# A nanobody against a DUF4248 protein

How does a binder engage a largely helical surface where aromatic rings lie among charged and polar groups? Covering the rings is generally favorable, but any polar group buried alongside them gives up water and needs another partner. That is the problem posed by our target, a DUF4248 domain-containing protein from Parabacteroides.

Here is the target: MKIQTYSTKELAMMYFDSEPSSSTRQLKSWIERNKELKIKLIANGYSNRQRIWTPKQVELLFHYLGEP

And here is the starting nanobody: ELQLVESGGGLVQAGGSLTVSCAASGSIDFILSMGWSRQAPGKERELVAEINRVGRTNYADTVKGRFTISRDNAKNTLYLQMNSLKPEDTAMYYCAAKALSLVGDDNPEYWGQGTQVTVSG

Co-folded model of the target and the binder:
Amino acid sequence: MKIQTYSTKELAMMYFDSEPSSSTRQLKSWIERNKELKIKLIANGYSNRQRIWTPKQVELLFHYLGEP
Amino acid sequence: ELQLVESGGGLVQAGGSLTVSCAASGSIDFILSMGWSRQAPGKERELVAEINRVGRTNYADTVKGRFTISRDNAKNTLYLQMNSLKPEDTAMYYCAAKALSLVGDDNPEYWGQGTQVTVSG
């Protein structure tokens, strides 16, 4: 999977085979579950309401959740 | 607590087919991937097949083209369809799941107790 900018919706749909809003909710719950991931994402500018992910945030997500 | 229970093992003739199943229960919401490993007597446990949440699969070279891993998300059940079975496929087959860690990037792995597959012939 390419490390690049993605929307929150795009990332959620990569990991979860559900409706977009349900997939987004599931992605957010997975981020909340892993304390180290959440801390590192916040340190890199993550907010729970963000719509666009930077390549660094995407890299962190793929490292902790595995590539989709 | 995540629990994995395998079933469907048995005795089969060489060239035959068999499906083994793994039912997952408990803390299933955060499973990252599931897979099958096997261990024959006197040998190291080896990965056979794995599948992630979106259906991407990986197979050991020794089973490619003969085995198919699949997952029924509604039943939280993992399957391994084994075709063209050979005596060297005889082993205890273990279901495994990797779950999202609560704290770090070293995601814990859970194992079932295994189901025996014996291929004669």
């Amino acid at each position: 999977m390419k490390i690049q900018t993605y929307s929150t919706k795009e990332l959620a749909m990569m990991y979860f085979d559900s409706e977009p809003s349900s997939s987004t909710r599931q992605l957010k719950s997975w981020i909340e579950r892993n304390k180290e991931l959440k801390i590192k994402l916040i340190a890199n500018g993550y907010s729970n309401r963000q719509r666009i992910w930077t390549p660094k945030q995407v890299e962190l997500l793929f490292h902790y959740l595995g590539e989709p | 607590e995540l629990q994995l229970v395998e079933s469907g093992g048995g005795l089969v003739q060489a060239g035959g087919s068999l499906t083994v199943s793994c039912a997952a229960s408990g803390s299933i919401d955060f499973i990252l991937s599931m897979g099958w490993s096997r261990q024959a007597p006197g040998k190291e446990r080896e990965l056979v097949a794995e599948i992630n949440r979106v259906g991407r699969t990986n197979y050991a070279d020794t089973v490619k083209g003969r085995f198919t891993i699949s997952r029924d998300n509604a039943k939280n059940t993992l399957y391994l369809q084994m075709n063209s079975l050979k005596p060297e496929d005889t082993a205890m087959y273990y279901c495994a799941a990797k779950a999202l860690s609560l704290v770090g990037d070293d995601n814990p792995e859970y194992w079932g107790q295994g189901t025996q597959v014996t291929v004669s012939g």

We follow a ranked series of variants, each made from and compared with the best design so far, the template. Numbering runs sequentially along each chain, without an antibody scheme. All structures and outcomes are computed predictions, not measurements, and real binding may differ.

## The three binding loops

Round 1 puts arginine in place of Ser101, valine in place of Leu102 and threonine in place of Val103, and the modelled interface deteriorates. In the template, this CDR3 backbone hydrogen-bonds to the target's Asn34, Lys35 and Glu36. The variant cannot be placed reliably, and we cannot single out one mutation.

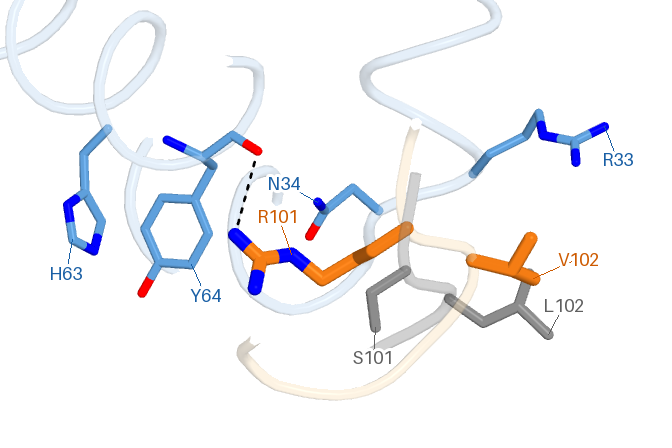
Arginine in place of Ser101 and valine in place of Leu102, with old side chains gray, new ones orange, and target Arg33, Asn34, His63 and Tyr64 blue. Each close-up shows one of several predicted models, with close polar atoms joined by dashes; some don't hold up in repeat predictions, and the text doesn't count them.

Round 2 tries aspartate in place of Phe30, in CDR1, and is predicted to be neutral. The original ring rests on the target's Trp30 and Arg33. The aspartate variant's position is uncertain, so contacts cannot explain the tie. We keep the template.

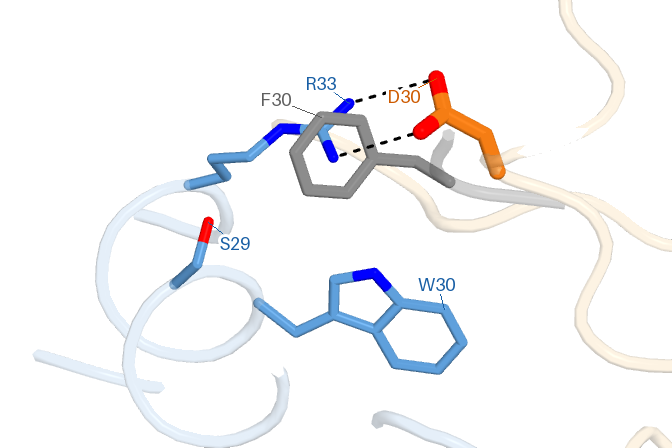
Aspartate in place of Phe30, beside target Ser29, Trp30 and Arg33.

With glycine in place of Val54 in round 3, the predicted effect is negative. This CDR2 valine leans on the target's Tyr15. Removing its side chain probably costs that packing, although the variant has no dependable pose to inspect.

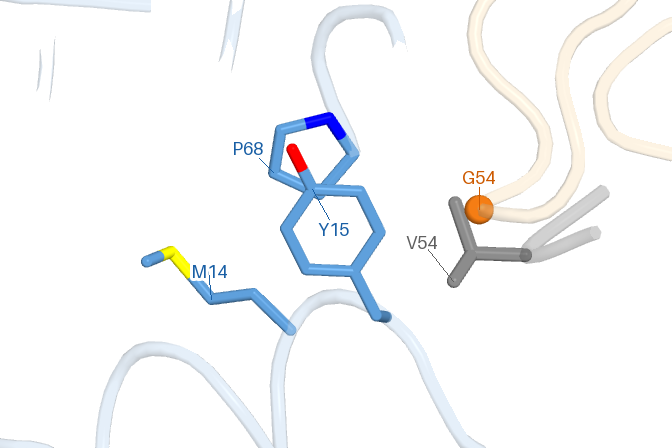
Glycine in place of Val54, near target Met14, Tyr15 and Pro68.

Round 4 brings proline in place of Asp105, in CDR3, and the modelled interface improves. The aspartate hydrogen-bonds to the target's His63, but also sits near its Glu36, another negative charge. Proline gives up the bond and the charge while still packing against target His63 and Tyr64. Elsewhere, the binder's Asp29 gains a backbone hydrogen bond to target Trp30. Relief of repulsion is a plausible reason, perhaps helped by a stiffer loop. This variant becomes the template.

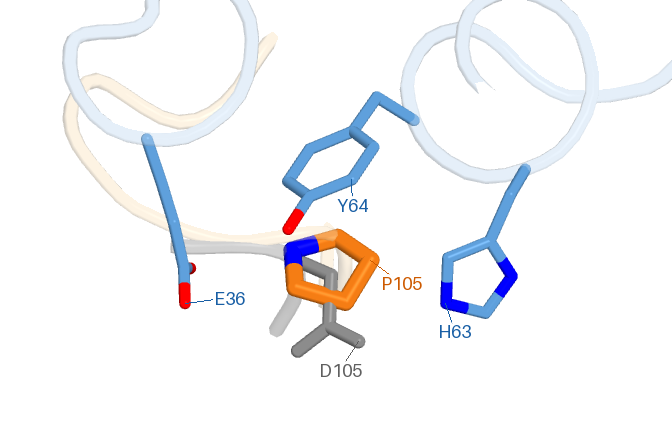
Proline in place of Asp105, with target Glu36, His63 and Tyr64.

In round 5 we have lysine in place of Ser101, glutamine in place of Leu102 and leucine in place of Pro105. The predicted effect is strongly negative. These mutations replace both the leucine lying against target Arg33 and the proline against target His63 and Tyr64. No trustworthy arrangement emerges, and their effects cannot be separated.

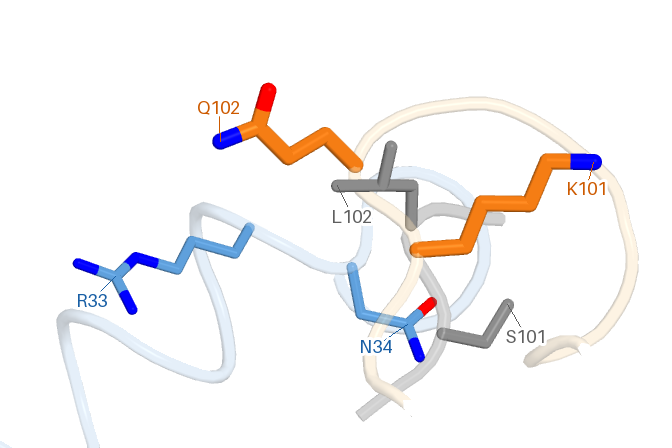
Lysine in place of Ser101 and glutamine in place of Leu102, near target Arg33 and Asn34.

## CDR2 and the aromatic surface

Round 6, glycine in place of Val54 on the Pro105 template, is predicted to be deleterious. Valine here touches the target's Tyr15 and Phe16, whereas glycine only grazes its Met14 and Tyr15. That suggests a loss of useful nonpolar contact.

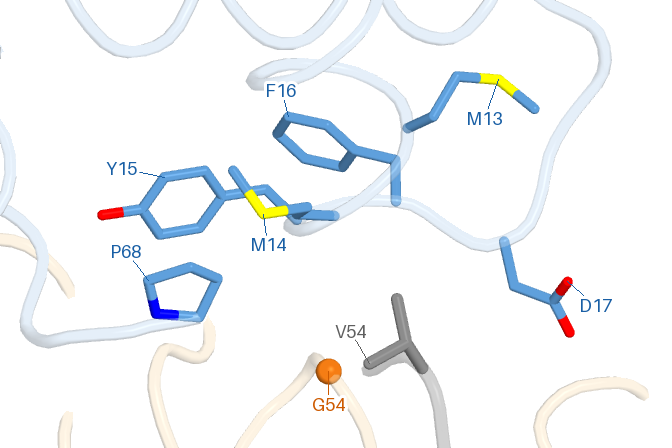
Glycine in place of Val54, with target Met13 through Asp17 and Pro68.

Round 7 puts isoleucine in place of Arg53, and the modelled interface deteriorates sharply. The arginine lies against the target's Phe16 and Trp30; the variant finds no convincing position. Arginine's long chain and flat, positive tip suit aromatic rings, so a shorter, branched hydrocarbon may be a poor substitute.

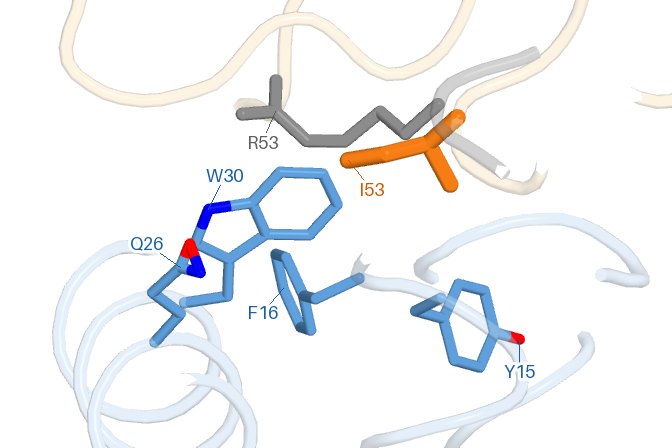
Isoleucine in place of Arg53, overlaid on the template's pose, with target Tyr15, Phe16, Gln26 and Trp30.

## CDR1 and CDR3 around the target's Trp30 and Asn34

Round 8 combines aspartate in place of Ser27, tyrosine in place of Leu32 and glutamine in place of Val103, with a strongly negative predicted effect. The binder's Ser27 has no lasting target contact, but its Leu32 nestles against target Trp30 and Leu65. Tyrosine might crowd that spot, though with simultaneous mutations and an unresolved pose, this is conjecture.

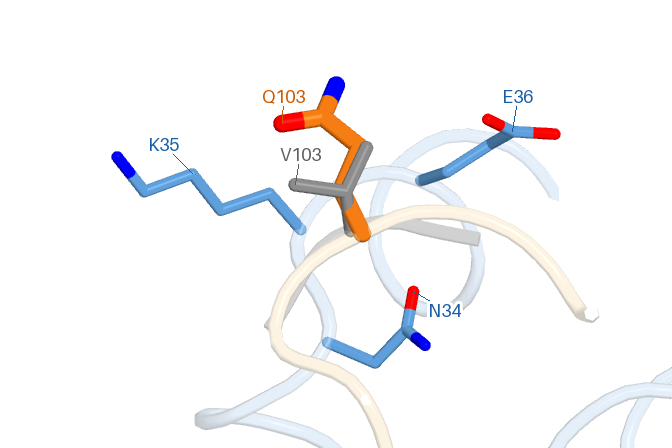
Glutamine in place of Val103, beside target Asn34, Lys35 and Glu36.

Asparagine in place of Gly104, round 9, is predicted to be highly deleterious. The glycine backbone hydrogen-bonds to target Asn34, and the variant cannot be positioned with confidence. Glycine allows tight turns and close approaches, and this part of CDR3 may depend on either.

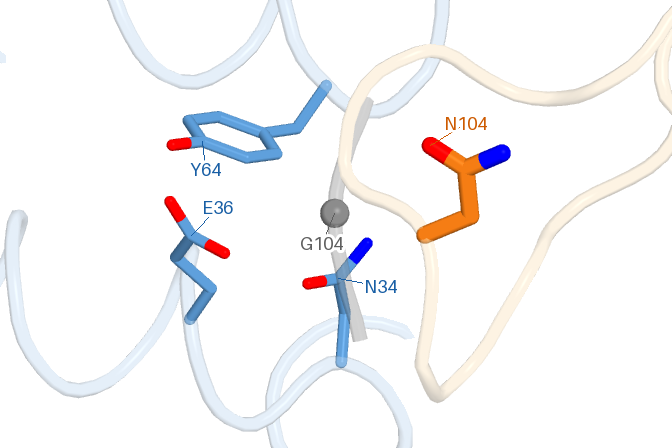
Asparagine in place of Gly104, with target Asn34, Glu36 and Tyr64.

For round 10, threonine in place of Ile28, the predicted effect is positive. Neither residue at this CDR1 position touches the target consistently, so direct contacts do not explain it. A smaller, more polar side chain might suit the loop's shape or its exposure to water. Thr28 joins Pro105 in the template.

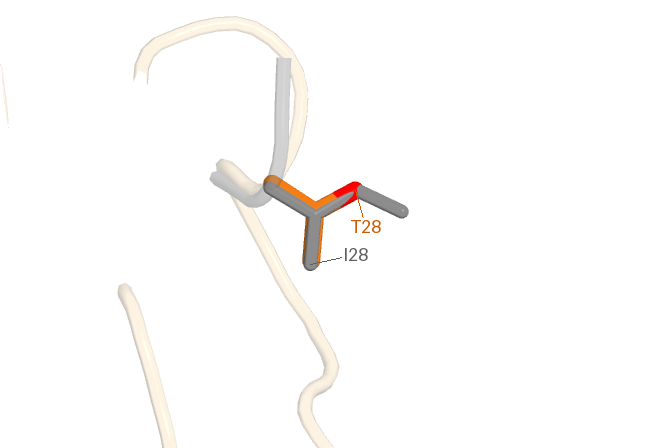
Threonine in place of Ile28, with no target residue near enough to draw.

Round 11 introduces arginine in place of Leu100, alanine in place of Ser101 and asparagine in place of Leu102. The modelled interface deteriorates greatly. The binder's Leu100 ordinarily covers target Trp30, Arg33 and Leu65, and its Leu102 also meets that arginine. Making both positions polar could undo this packing, but the variant's placement is too uncertain to tell.

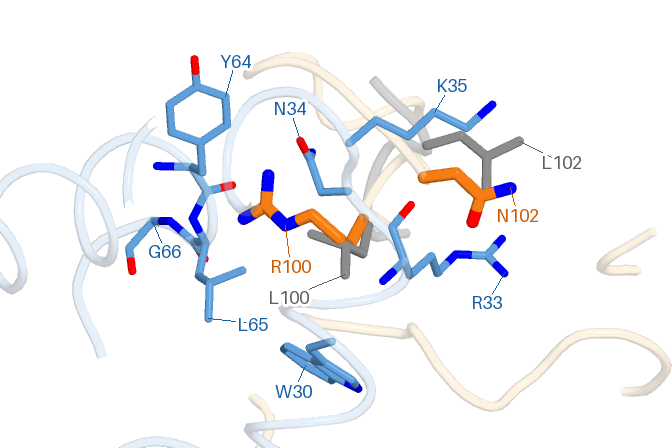
Arginine in place of Leu100 and asparagine in place of Leu102, overlaid on the template's pose near target Trp30, Arg33, Asn34 and Leu65.

## The patches at the target's Tyr15, Trp30 and Glu36

Round 12 puts glycine in place of Val54 with Thr28 present, and the predicted effect is negative. Valine now spans the target's Met14, Tyr15, Phe16 and Asp17. Glycine instead forms a hydrogen bond between its backbone and that of Tyr15, which apparently does not repay the lost packing.

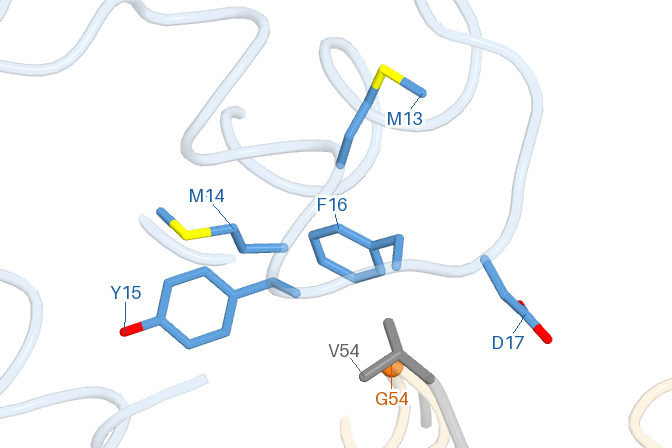
Glycine in place of Val54, facing target Met13 through Asp17.

Round 13 takes isoleucine in place of Phe30, alanine in place of Val54 and threonine in place of Val103. Together they are predicted to be highly deleterious. Alanine still packs against target Tyr15 and Phe16 and bonds to the Tyr15 backbone. But isoleucine scarcely reaches target Trp30 and Arg33, threonine loses the backbone bond to target Glu36, and the binder's Leu32 and Leu100 leave target Leu65. A new salt bridge from binder Asp29 to target Arg33 seems insufficient against such widespread loosening.

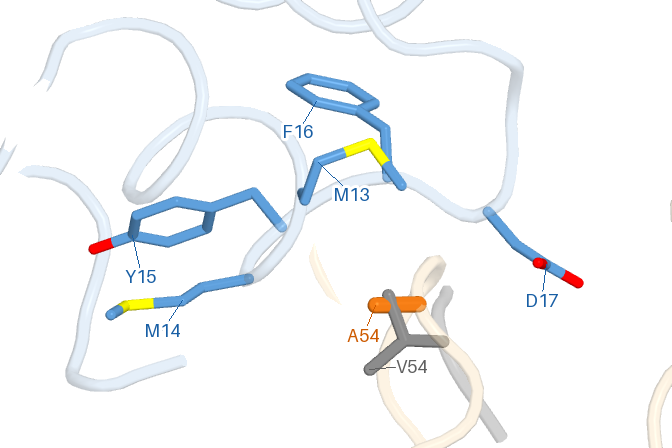
Alanine in place of Val54, facing target Met13 through Asp17.

With aspartate in place of Phe30 in round 14, the modelled interface deteriorates sharply. Aspartate forms a salt bridge with target Arg33, but the ring's packing is gone. So are the binder's Asp29 bond to target Trp30 and its Leu32 and Leu100 contacts with target Leu65. The same mutation is neutral in round 2, perhaps because the starting design has less to lose.

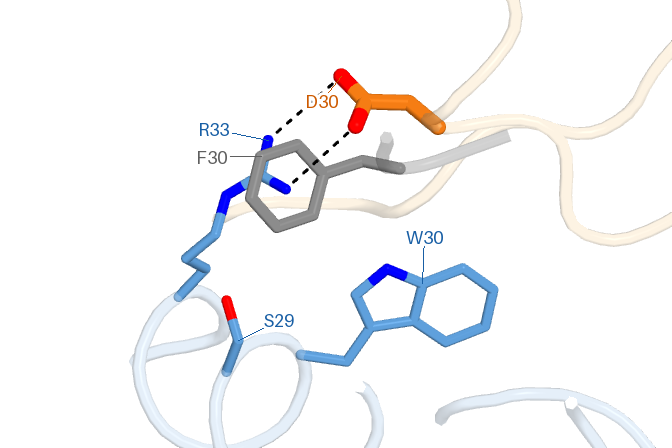
Aspartate in place of Phe30, near target Ser29, Trp30 and Arg33.

Round 15, proline in place of Val103, has a strongly negative predicted effect. Valine rests against target Glu36, and their backbones share a hydrogen bond. Proline lacks an amide hydrogen and restricts the backbone, either of which could disrupt that pairing, though we have no reliable structure of the variant complex.

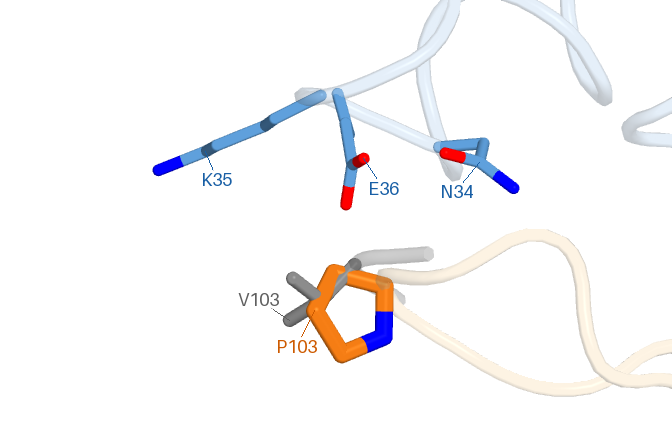
Proline in place of Val103, beside target Asn34, Lys35 and Glu36.

In round 16, methionine in place of Val54 is predicted to be highly deleterious. Methionine touches the same target stretch as valine, Met14 through Asp17, while the binder's Val103 loses its packing against target Glu36. These contacts hardly explain so large an effect; the longer side chain may shift how the nanobody sits.

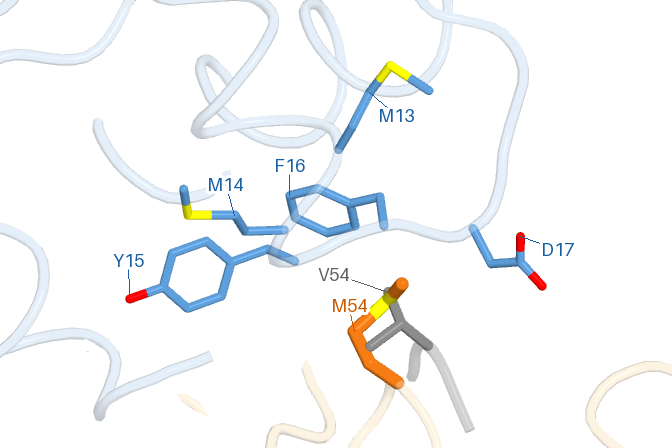
Methionine in place of Val54, along target Met13 through Asp17.

Round 17 tries leucine in place of Val54, and the modelled interface deteriorates greatly. Leucine keeps target Tyr15, Phe16 and Asp17 but misses Met14, and the binder's Leu32 parts from target Leu65. Taking glycine, methionine and leucine together, we can infer that valine's compact, branched shape matters as well as its hydrophobicity.

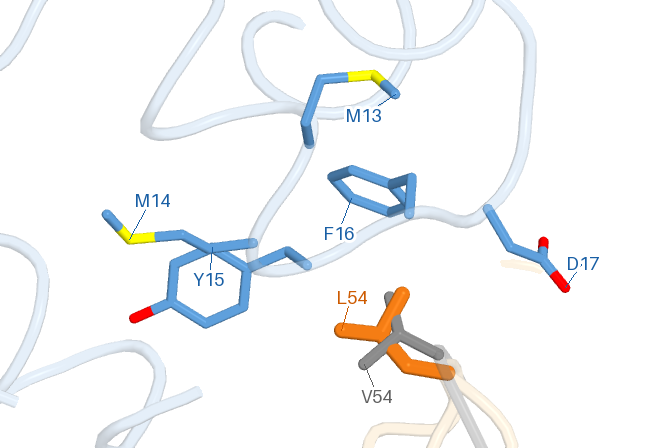
Leucine in place of Val54, along target Met13 through Asp17.

Round 18 has lysine in place of Arg53, histidine in place of Arg56 and asparagine in place of Gly104. The predicted effect is strongly negative. In the template, Arg53 covers target Phe16 and Trp30, while Arg56 only brushes target Met1 and Pro68. The variant has no settled orientation. Since Asn104 alone is highly deleterious in round 9, we learn little about the CDR2 mutations.

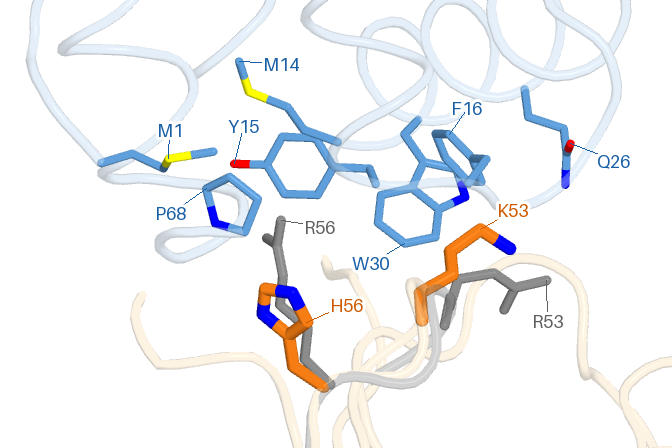
Lysine in place of Arg53 and histidine in place of Arg56, overlaid on the template's pose near target Met1, Phe16, Trp30 and Pro68.

Round 19 combines tryptophan in place of Phe30, threonine in place of Leu102 and asparagine in place of Val103, and is predicted to be beneficial. The binder's new tryptophan lies against the target's Trp30 and Arg33, as phenylalanine does, but offers a broader ring. Threonine preserves both the packing against target Arg33 and the backbone pairing with target Lys35. Asparagine replaces valine's packing and backbone pairing with a side-chain hydrogen bond to the backbone of target Glu36. Any of these could contribute, and all three mutations enter the template.

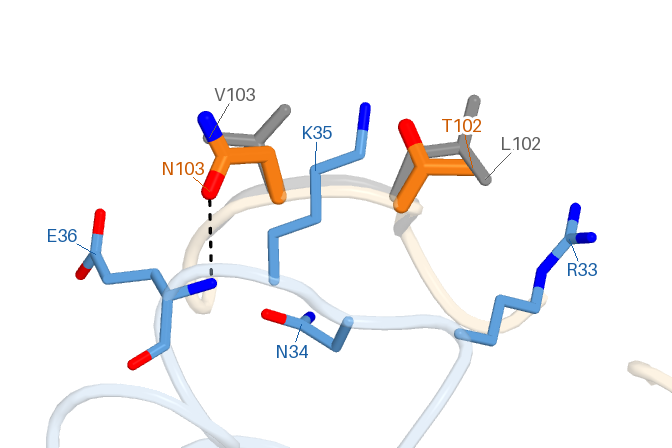
Threonine in place of Leu102 and asparagine in place of Val103, with target Arg33 through Glu36.

## The whole interface

The round 19 design is the best overall, carrying Thr28, Trp30, Thr102, Asn103 and Pro105. Its interface is modelled with confidence and ranks far above that of the starting nanobody.

Its sequence is: ELQLVESGGGLVQAGGSLTVSCAASGSTDWILSMGWSRQAPGKERELVAEINRVGRTNYADTVKGRFTISRDNAKNTLYLQMNSLKPEDTAMYYCAAKALSTNGPDNPEYWGQGTQVTVSG

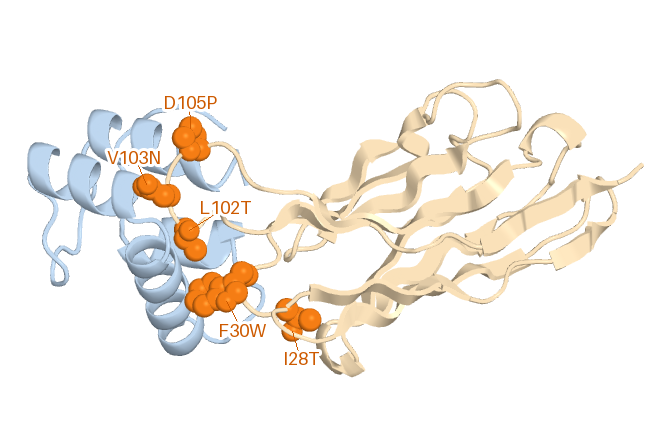
The whole final complex, with the target pale blue, the binder pale orange and side chains that differ from the start as orange spheres.

So what does this target want? Around its Trp30, Arg33 and Leu65, the predictions favor broad packing, supplied by an aromatic residue at binder position 30 and leucines at 32 and 100. In the improved template, a salt bridge is no substitute for that ring. Nearby, they favor threonine over isoleucine at 28, for reasons the contacts leave open.

In CDR2, they favor arginine at 53 against the target's Phe16 and Trp30, and valine at 54 against its Met14 through Asp17. Isoleucine at 53 is best avoided, as are glycine and especially the larger methionine and leucine at 54.

In CDR3, they favor a backbone able to hydrogen-bond along the target's Arg33 through Lys35, with serine retained at 101 and glycine at 104. Positions 102 and 103 can be polar, at least as threonine and asparagine alongside the binder's Trp30, but proline at 103 and asparagine at 104 are strongly disfavored. At 105, the predictions prefer proline, which packs against the target's His63 and Tyr64 without bringing a negative charge close to its Glu36.